The target is a DUF427 domain-containing protein from Alphaproteobacteria.

Target sequence: MARATLNGVVLADSEAVEIVEGCLYFPGDRVAVERLEPCRIRTICPWRGVATYYDVRVDDHVEPAAAWSYEEPKRRARRLEGHVAFWKAIDVEP

Starting nanobody sequence: QVQLVESGGGLVQPGGSLRLSCAASGRGFSDYQINWVRQPPGKGLEWVSGISGSGRTKTYADSVEGRFTIIRDNDKKMVYLQMTSLKTEDTAVYYCAKGEYISEGLAVSYEGQGTQVTVSS

Structure prediction before any mutation:
Amino acid sequence: MARATLNGVVLADSEAVEIVEGCLYFPGDRVAVERLEPCRIRTICPWRGVATYYDVRVDDHVEPAAAWSYEEPKRRARRLEGHVAFWKAIDVEP
Amino acid sequence: QVQLVESGGGLVQPGGSLRLSCAASGRGFSDYQINWVRQPPGKGLEWVSGISGSGRTKTYADSVEGRFTIIRDNDKKMVYLQMTSLKTEDTAVYYCAKGEYISEGLAVSYEGQGTQVTVSS
């Protein structure tokens, strides 16, 4: 069971994740999307495409740009479509 | 830290030309790669073009290469996007964004309201 938490609050959990370059990508239906707020940061990767970044909110606490997803991934990264990964202060346990 | 404001958008016919401006304020403008990104109606953000801090390296998305030219003037703290041979698919809100290469790729961030470009007959 892979899990992502912030301040004891579960942001995502899943028995199945995609693992790419050491990052765990959670299926979108296993993510607390109500705690994710899109922000104005993107990364542009020639192979994966454009990642949308999200601020992660738990109560009054916001971790800026602490999650990302590929909503329109390039062909080679199609398995990441709609999956969410976390970093920074988010605790990610495989 | 630099702040960027876009202007110069408008309504133009297919085949037309338009120049977008990006005015910078604050310190360190010449340290940043500057990028144009755009958001077509109902779609996600896409990268259009980038220019290195010195202005010596310019990059373009395949869809605009040969039609768009990115230019910077570090003395005036300006970046421009000269667009020619415009197509209806170029319709979008255009943003000027700070860029930095990181291990995950090119990280871009934008703060402005953007400038609307509409290509329609």

Every structure and binding outcome here is computed, and nothing has been measured.

The first candidate carries Y110F, at the end of the binder's CDR3 loop (numbering is sequential, not an antibody scheme). The starting design has no reliable placement on the target, so the contacts of Y110 are unknown. The mutation is predicted to be deleterious. F110 cannot be placed either, leaving the cost of removing the hydroxyl unexplained. The start remains the parent sequence, the best design so far, on which the next candidate is built.

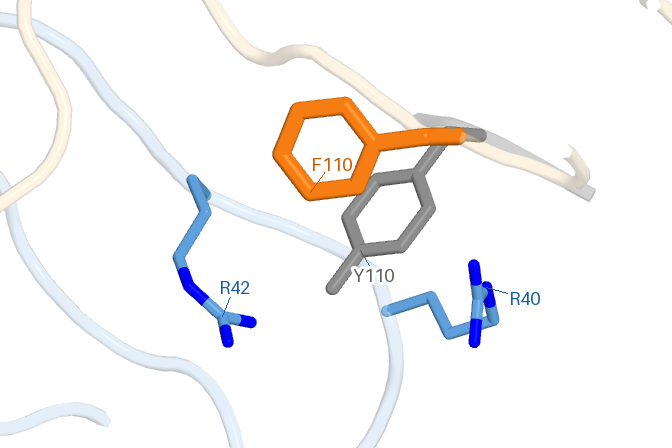
Y110F is shown with the old side chain in gray, the new one in orange, and target R40 and R42 in blue. These views use one predicted model apiece and draw its polar contacts as dashes; the text counts only contacts that most of the models share.

L106D/S109Q puts a charge in place of a CDR3 leucine and lengthens a nearby serine, neither of which has known contacts. This candidate is predicted to bind worse. Its position on the target is also uncertain, and the effects of the two mutations cannot be separated.

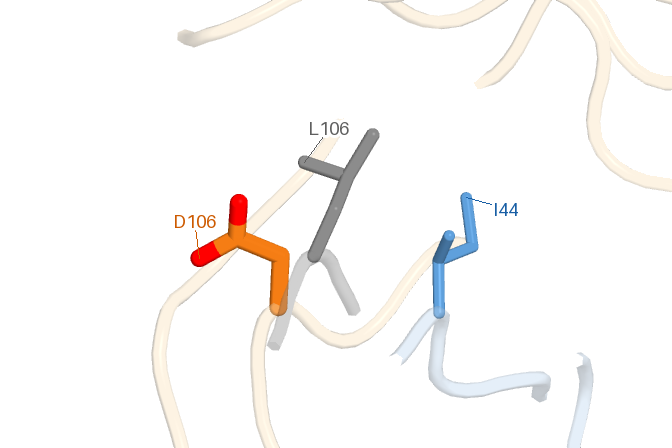
The L106D mutation is shown beside target I44.

L106F keeps the same unplaced leucine hydrophobic but makes it aromatic. The modelled interaction gets weaker, again without a trustworthy complex to show why.

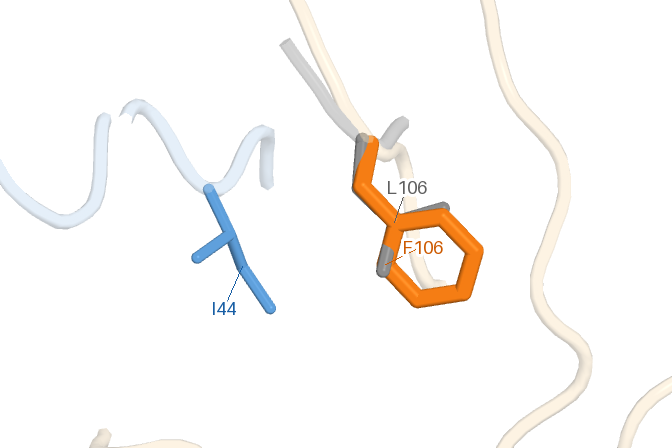
L106F is shown with target I44.

L106Y/Y110F changes two residues whose partners are still unknown, adding a phenol ring at one and removing a hydroxyl from the other. The result is expected to be a weaker binder, so the parent sequence stands. The binding geometry remains unresolved, and since Y110F is unfavorable alone, L106Y cannot be singled out.

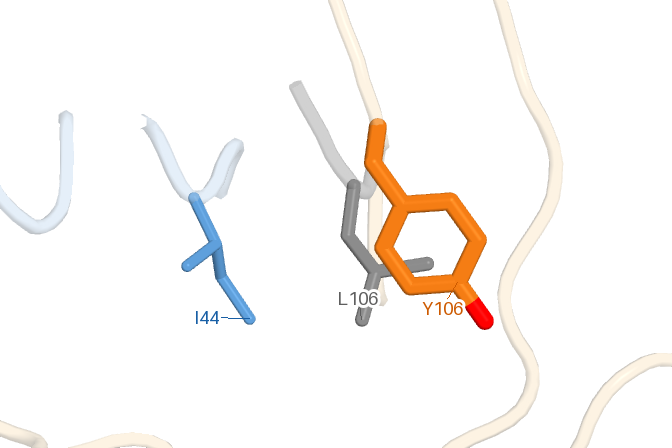
The L106Y mutation is shown near target I44.

Y110W exchanges the unplaced tyrosine for a larger aromatic residue. It is predicted to be beneficial, and this candidate becomes the parent sequence. The model now settles on a binding mode in which W110 makes a backbone-to-backbone hydrogen bond with target R40 and packs against target R40 and R42. Arginine offers a long aliphatic stem and a flat, charged tip, both good partners for an aromatic ring. The broad indole probably covers this pair better than tyrosine or phenylalanine can.

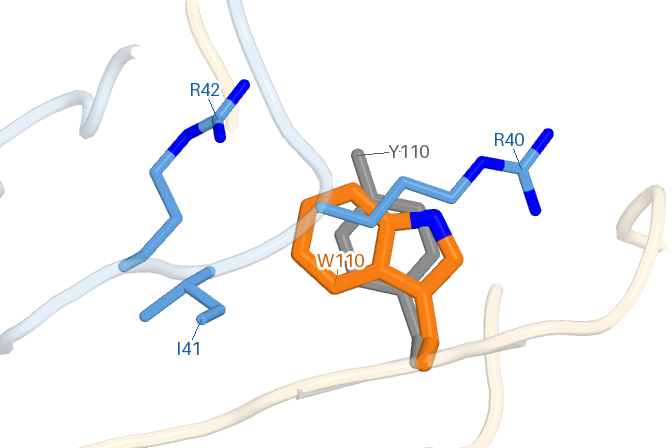
Y110W is shown with target R40, I41 and R42.

L106I moves the branch point of a leucine that, in the new parent sequence, lies against target I44 and shares a backbone hydrogen bond with it. The mutation is predicted to be neutral and is not carried forward. I106 keeps the hydrogen bond but loses the packing. Elsewhere, binder I102 meets target T43, while binder E104 gains a salt bridge to target R48 and approaches the like-charged target E21. These gains and losses may roughly cancel.

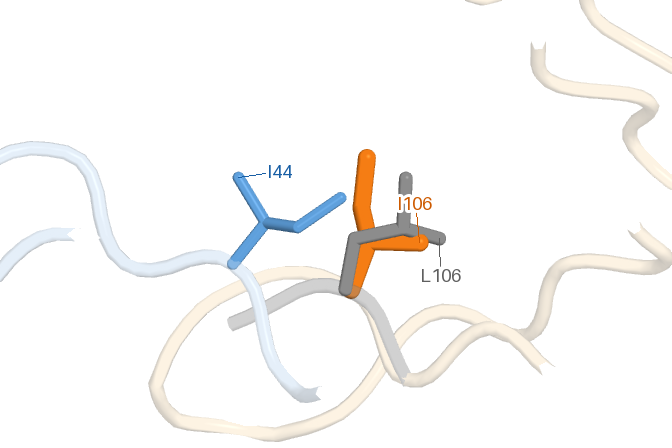
L106I is shown next to target I44.

S109P replaces a serine that only grazes target R40 and I41. The candidate is predicted to bind far worse and has no dependable placement. The likely problem is the backbone: binder V108 and W110, on either side, form main-chain hydrogen bonds with the target. Proline restricts backbone angles and lacks an amide hydrogen, so it could disrupt this stretch even where the side chain does little.

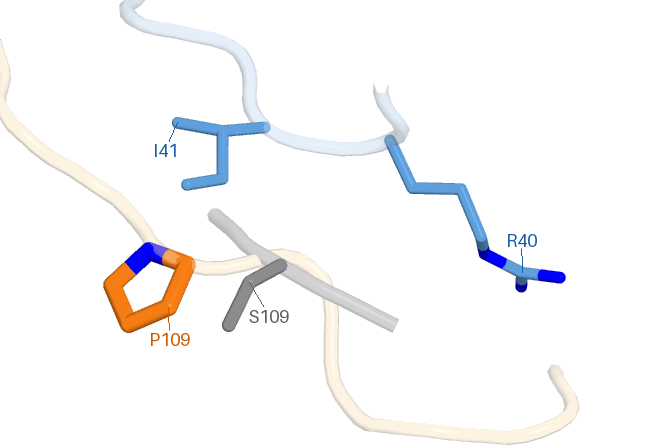
S109P is shown with target R40 and I41.

W110D puts a small acid in place of the tryptophan resting on target R40 and R42. The modelled interaction gets much weaker, and the binder can no longer be positioned reliably. Aspartate might seem a natural match for two arginines, but the result suggests that broad packing matters more here than opposite charge.

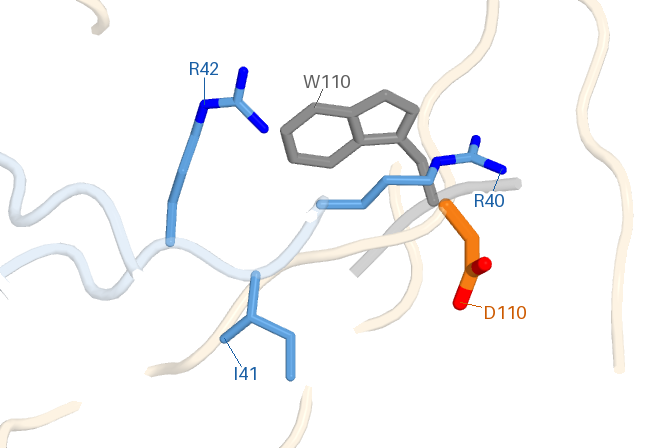
W110D is shown beside target R40, I41 and R42.

A107L enlarges an alanine that makes only glancing contact with target R42 and T43. This mutation is predicted to be strongly beneficial and joins Y110W in the parent sequence. L107 packs against target I41 and T43. Other binder residues gain contacts too: I102 and E104 with target T43, and W110 with target I41. Alternate side chains on a strand point the same way, so I41 and T43 offer a shared surface. Leucine probably reaches across it where alanine falls short, helping to seat the whole loop.

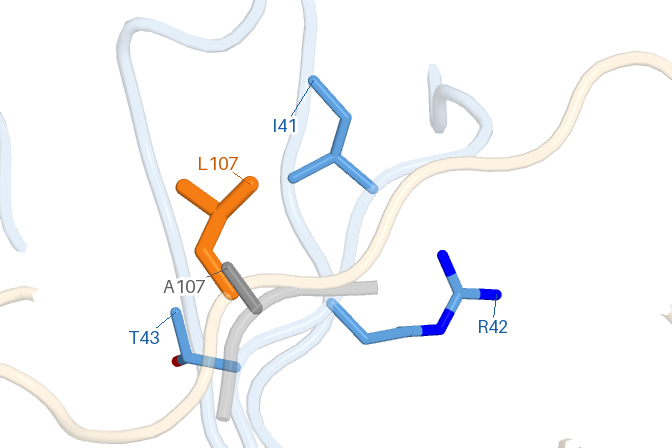
A107L is shown with target I41, R42 and T43.

K58T/E104L removes two charges from the binder. K58, at the edge of CDR2, has no persistent target contact, while E104 lies against target T43 and W68 and forms a salt bridge with target R48. The candidate is expected to be a stronger binder, and both mutations are carried forward. T58 still has no lasting partner, and L104 keeps only the packing on W68. A nonpolar side chain may suit that tryptophan well enough to outweigh the lost salt bridge, but neither mutation is tested alone, so neither can take the credit.

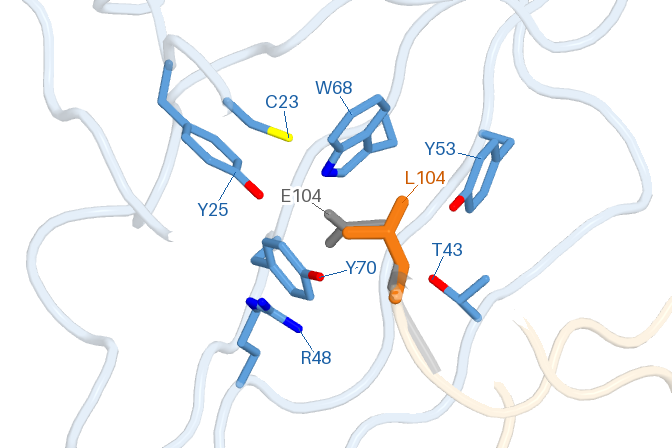
The E104L mutation is shown among target residues including T43, R48, Y53 and W68.

L104F substitutes an aromatic ring for the leucine touching target W68. The candidate is predicted to bind worse. F104 retains W68 and also reaches target W87, so the contacts do not explain the decline. The rigid ring may simply fit less comfortably, as touching more residues need not mean fitting better.

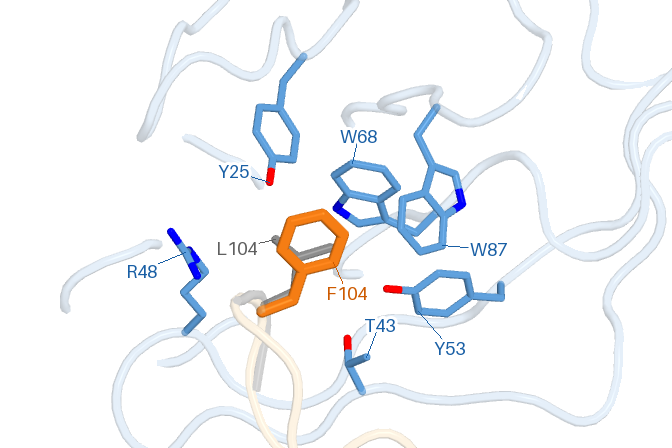
L104F is shown with surrounding target residues including R48, W68 and W87.

L106W adds bulk where leucine packs against target I44 and bonds to its backbone. The mutation is predicted to be strongly deleterious. The hydrogen bond survives, but the packing is gone. The indole is probably a poor shape for this site, despite its value at binder position 110.

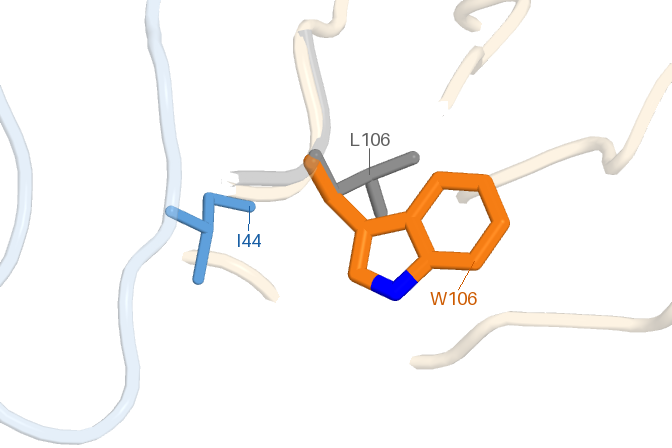
L106W is shown beside target I44.

L104F/L106V changes the leucines that rest on target W68 and I44, respectively. The modelled interaction becomes far weaker. F104 now contacts target T43 instead of W68, and V106 holds the backbone hydrogen bond without packing against I44. The drop exceeds that of L104F alone, suggesting that the shorter valine adds a cost, at least in this combination.

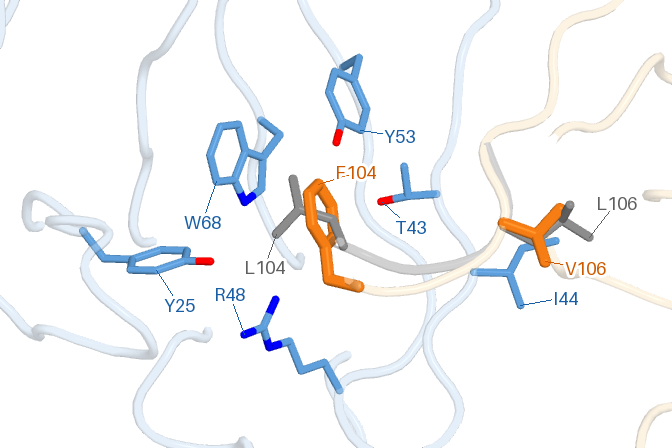
L104F/L106V is shown with target residues including T43, I44 and W68.

L106M offers a flexible, unbranched chain in place of the leucine on target I44. This candidate is expected to be a weaker binder. Once more the backbone bond persists and the packing disappears. Hydrophobicity alone seems insufficient, and leucine's particular shape probably matters, although the neutral isoleucine variant suggests that losing this contact can sometimes be offset.

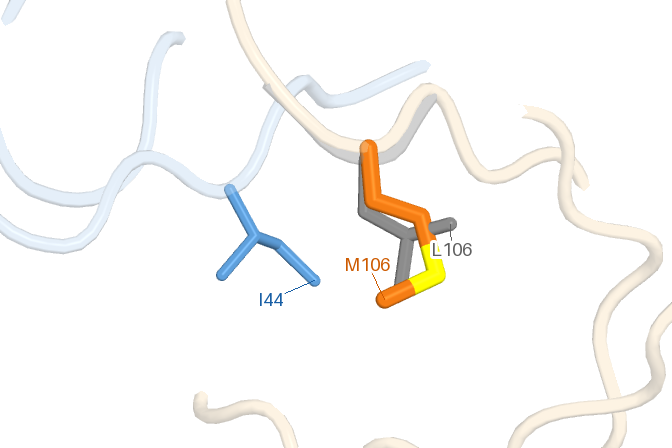
L106M is shown near target I44.

V108K/W110Y alters two residues that pair with the target backbone. V108 bonds to target R42 and packs against R42 and I44, while W110 bonds to target R40 and covers R40, I41 and R42. The candidate is predicted to bind far worse, and no reliable complex emerges. Lysine would bring a positive charge close to R42, and tyrosine restores the smaller ring of the starting design. Either or both could be responsible.

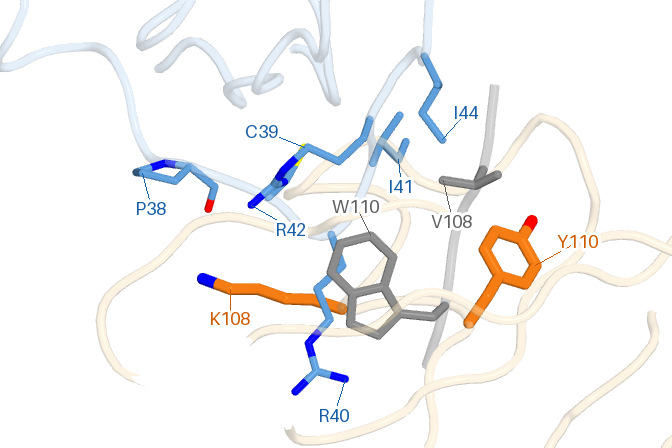
V108K/W110Y is laid onto the parent sequence's pose, with target residues including R40, I41, R42 and I44.

L104I/G105L reshapes the leucine on target W68 and adds a side chain to a glycine that just brushes target I44. Together, the mutations are predicted to be deleterious. I104 contacts target P46 instead of W68, L105 lies against target C45, and binder I102 loses target T43. The loop appears to shift into a less favorable arrangement, perhaps because it needs glycine's flexibility, though the two effects cannot be separated.

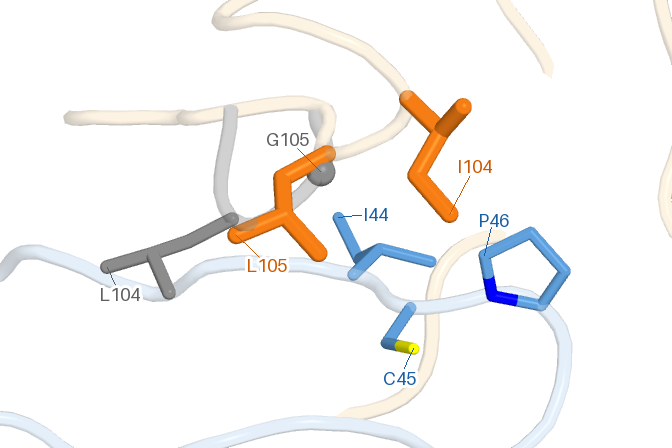
L104I/G105L is shown with the old binder laid onto the new pose, beside target I44, C45 and P46.

The best design of the series is K58T/E104L/A107L/Y110W, which has a confidently modelled interface and is predicted to bind far better than the start.

Final sequence: QVQLVESGGGLVQPGGSLRLSCAASGRGFSDYQINWVRQPPGKGLEWVSGISGSGRTTTYADSVEGRFTIIRDNDKKMVYLQMTSLKTEDTAVYYCAKGEYISLGLLVSWEGQGTQVTVSS

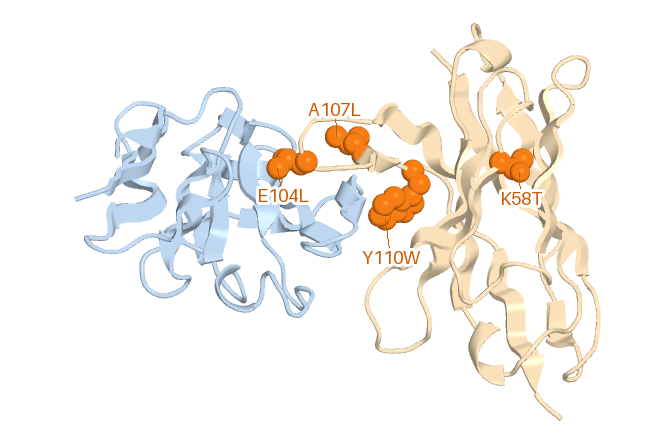
The final complex shows the target in pale blue and the binder in pale orange, with side chains that differ from the start as orange spheres.

The predictions favor a binder whose CDR3 runs alongside target residues 40 to 44, with backbone hydrogen bonds from binder L106, V108 and W110 to target I44, R42 and R40, respectively. The backbones of binder E111 and G112 also bond to target R40, and framework W47 rests on target I44, though these positions are not varied.

Around that backbone pairing, the models prefer well-fitted nonpolar side chains: tryptophan at 110 over the target arginines, leucine at 107 across target I41 and T43, and leucine at 106 against target I44, with isoleucine tolerated. Binder V108 also packs against this strand, while L104 meets target W68 and I102 meets target T43 and W87. The predictions argue against proline at 109, an acid or a smaller ring at 110, aromatic residues or methionine at 106, and phenylalanine at 104. Lysine at 108 and a bulky residue at 105 also look unfavorable, although that evidence comes only from paired mutations.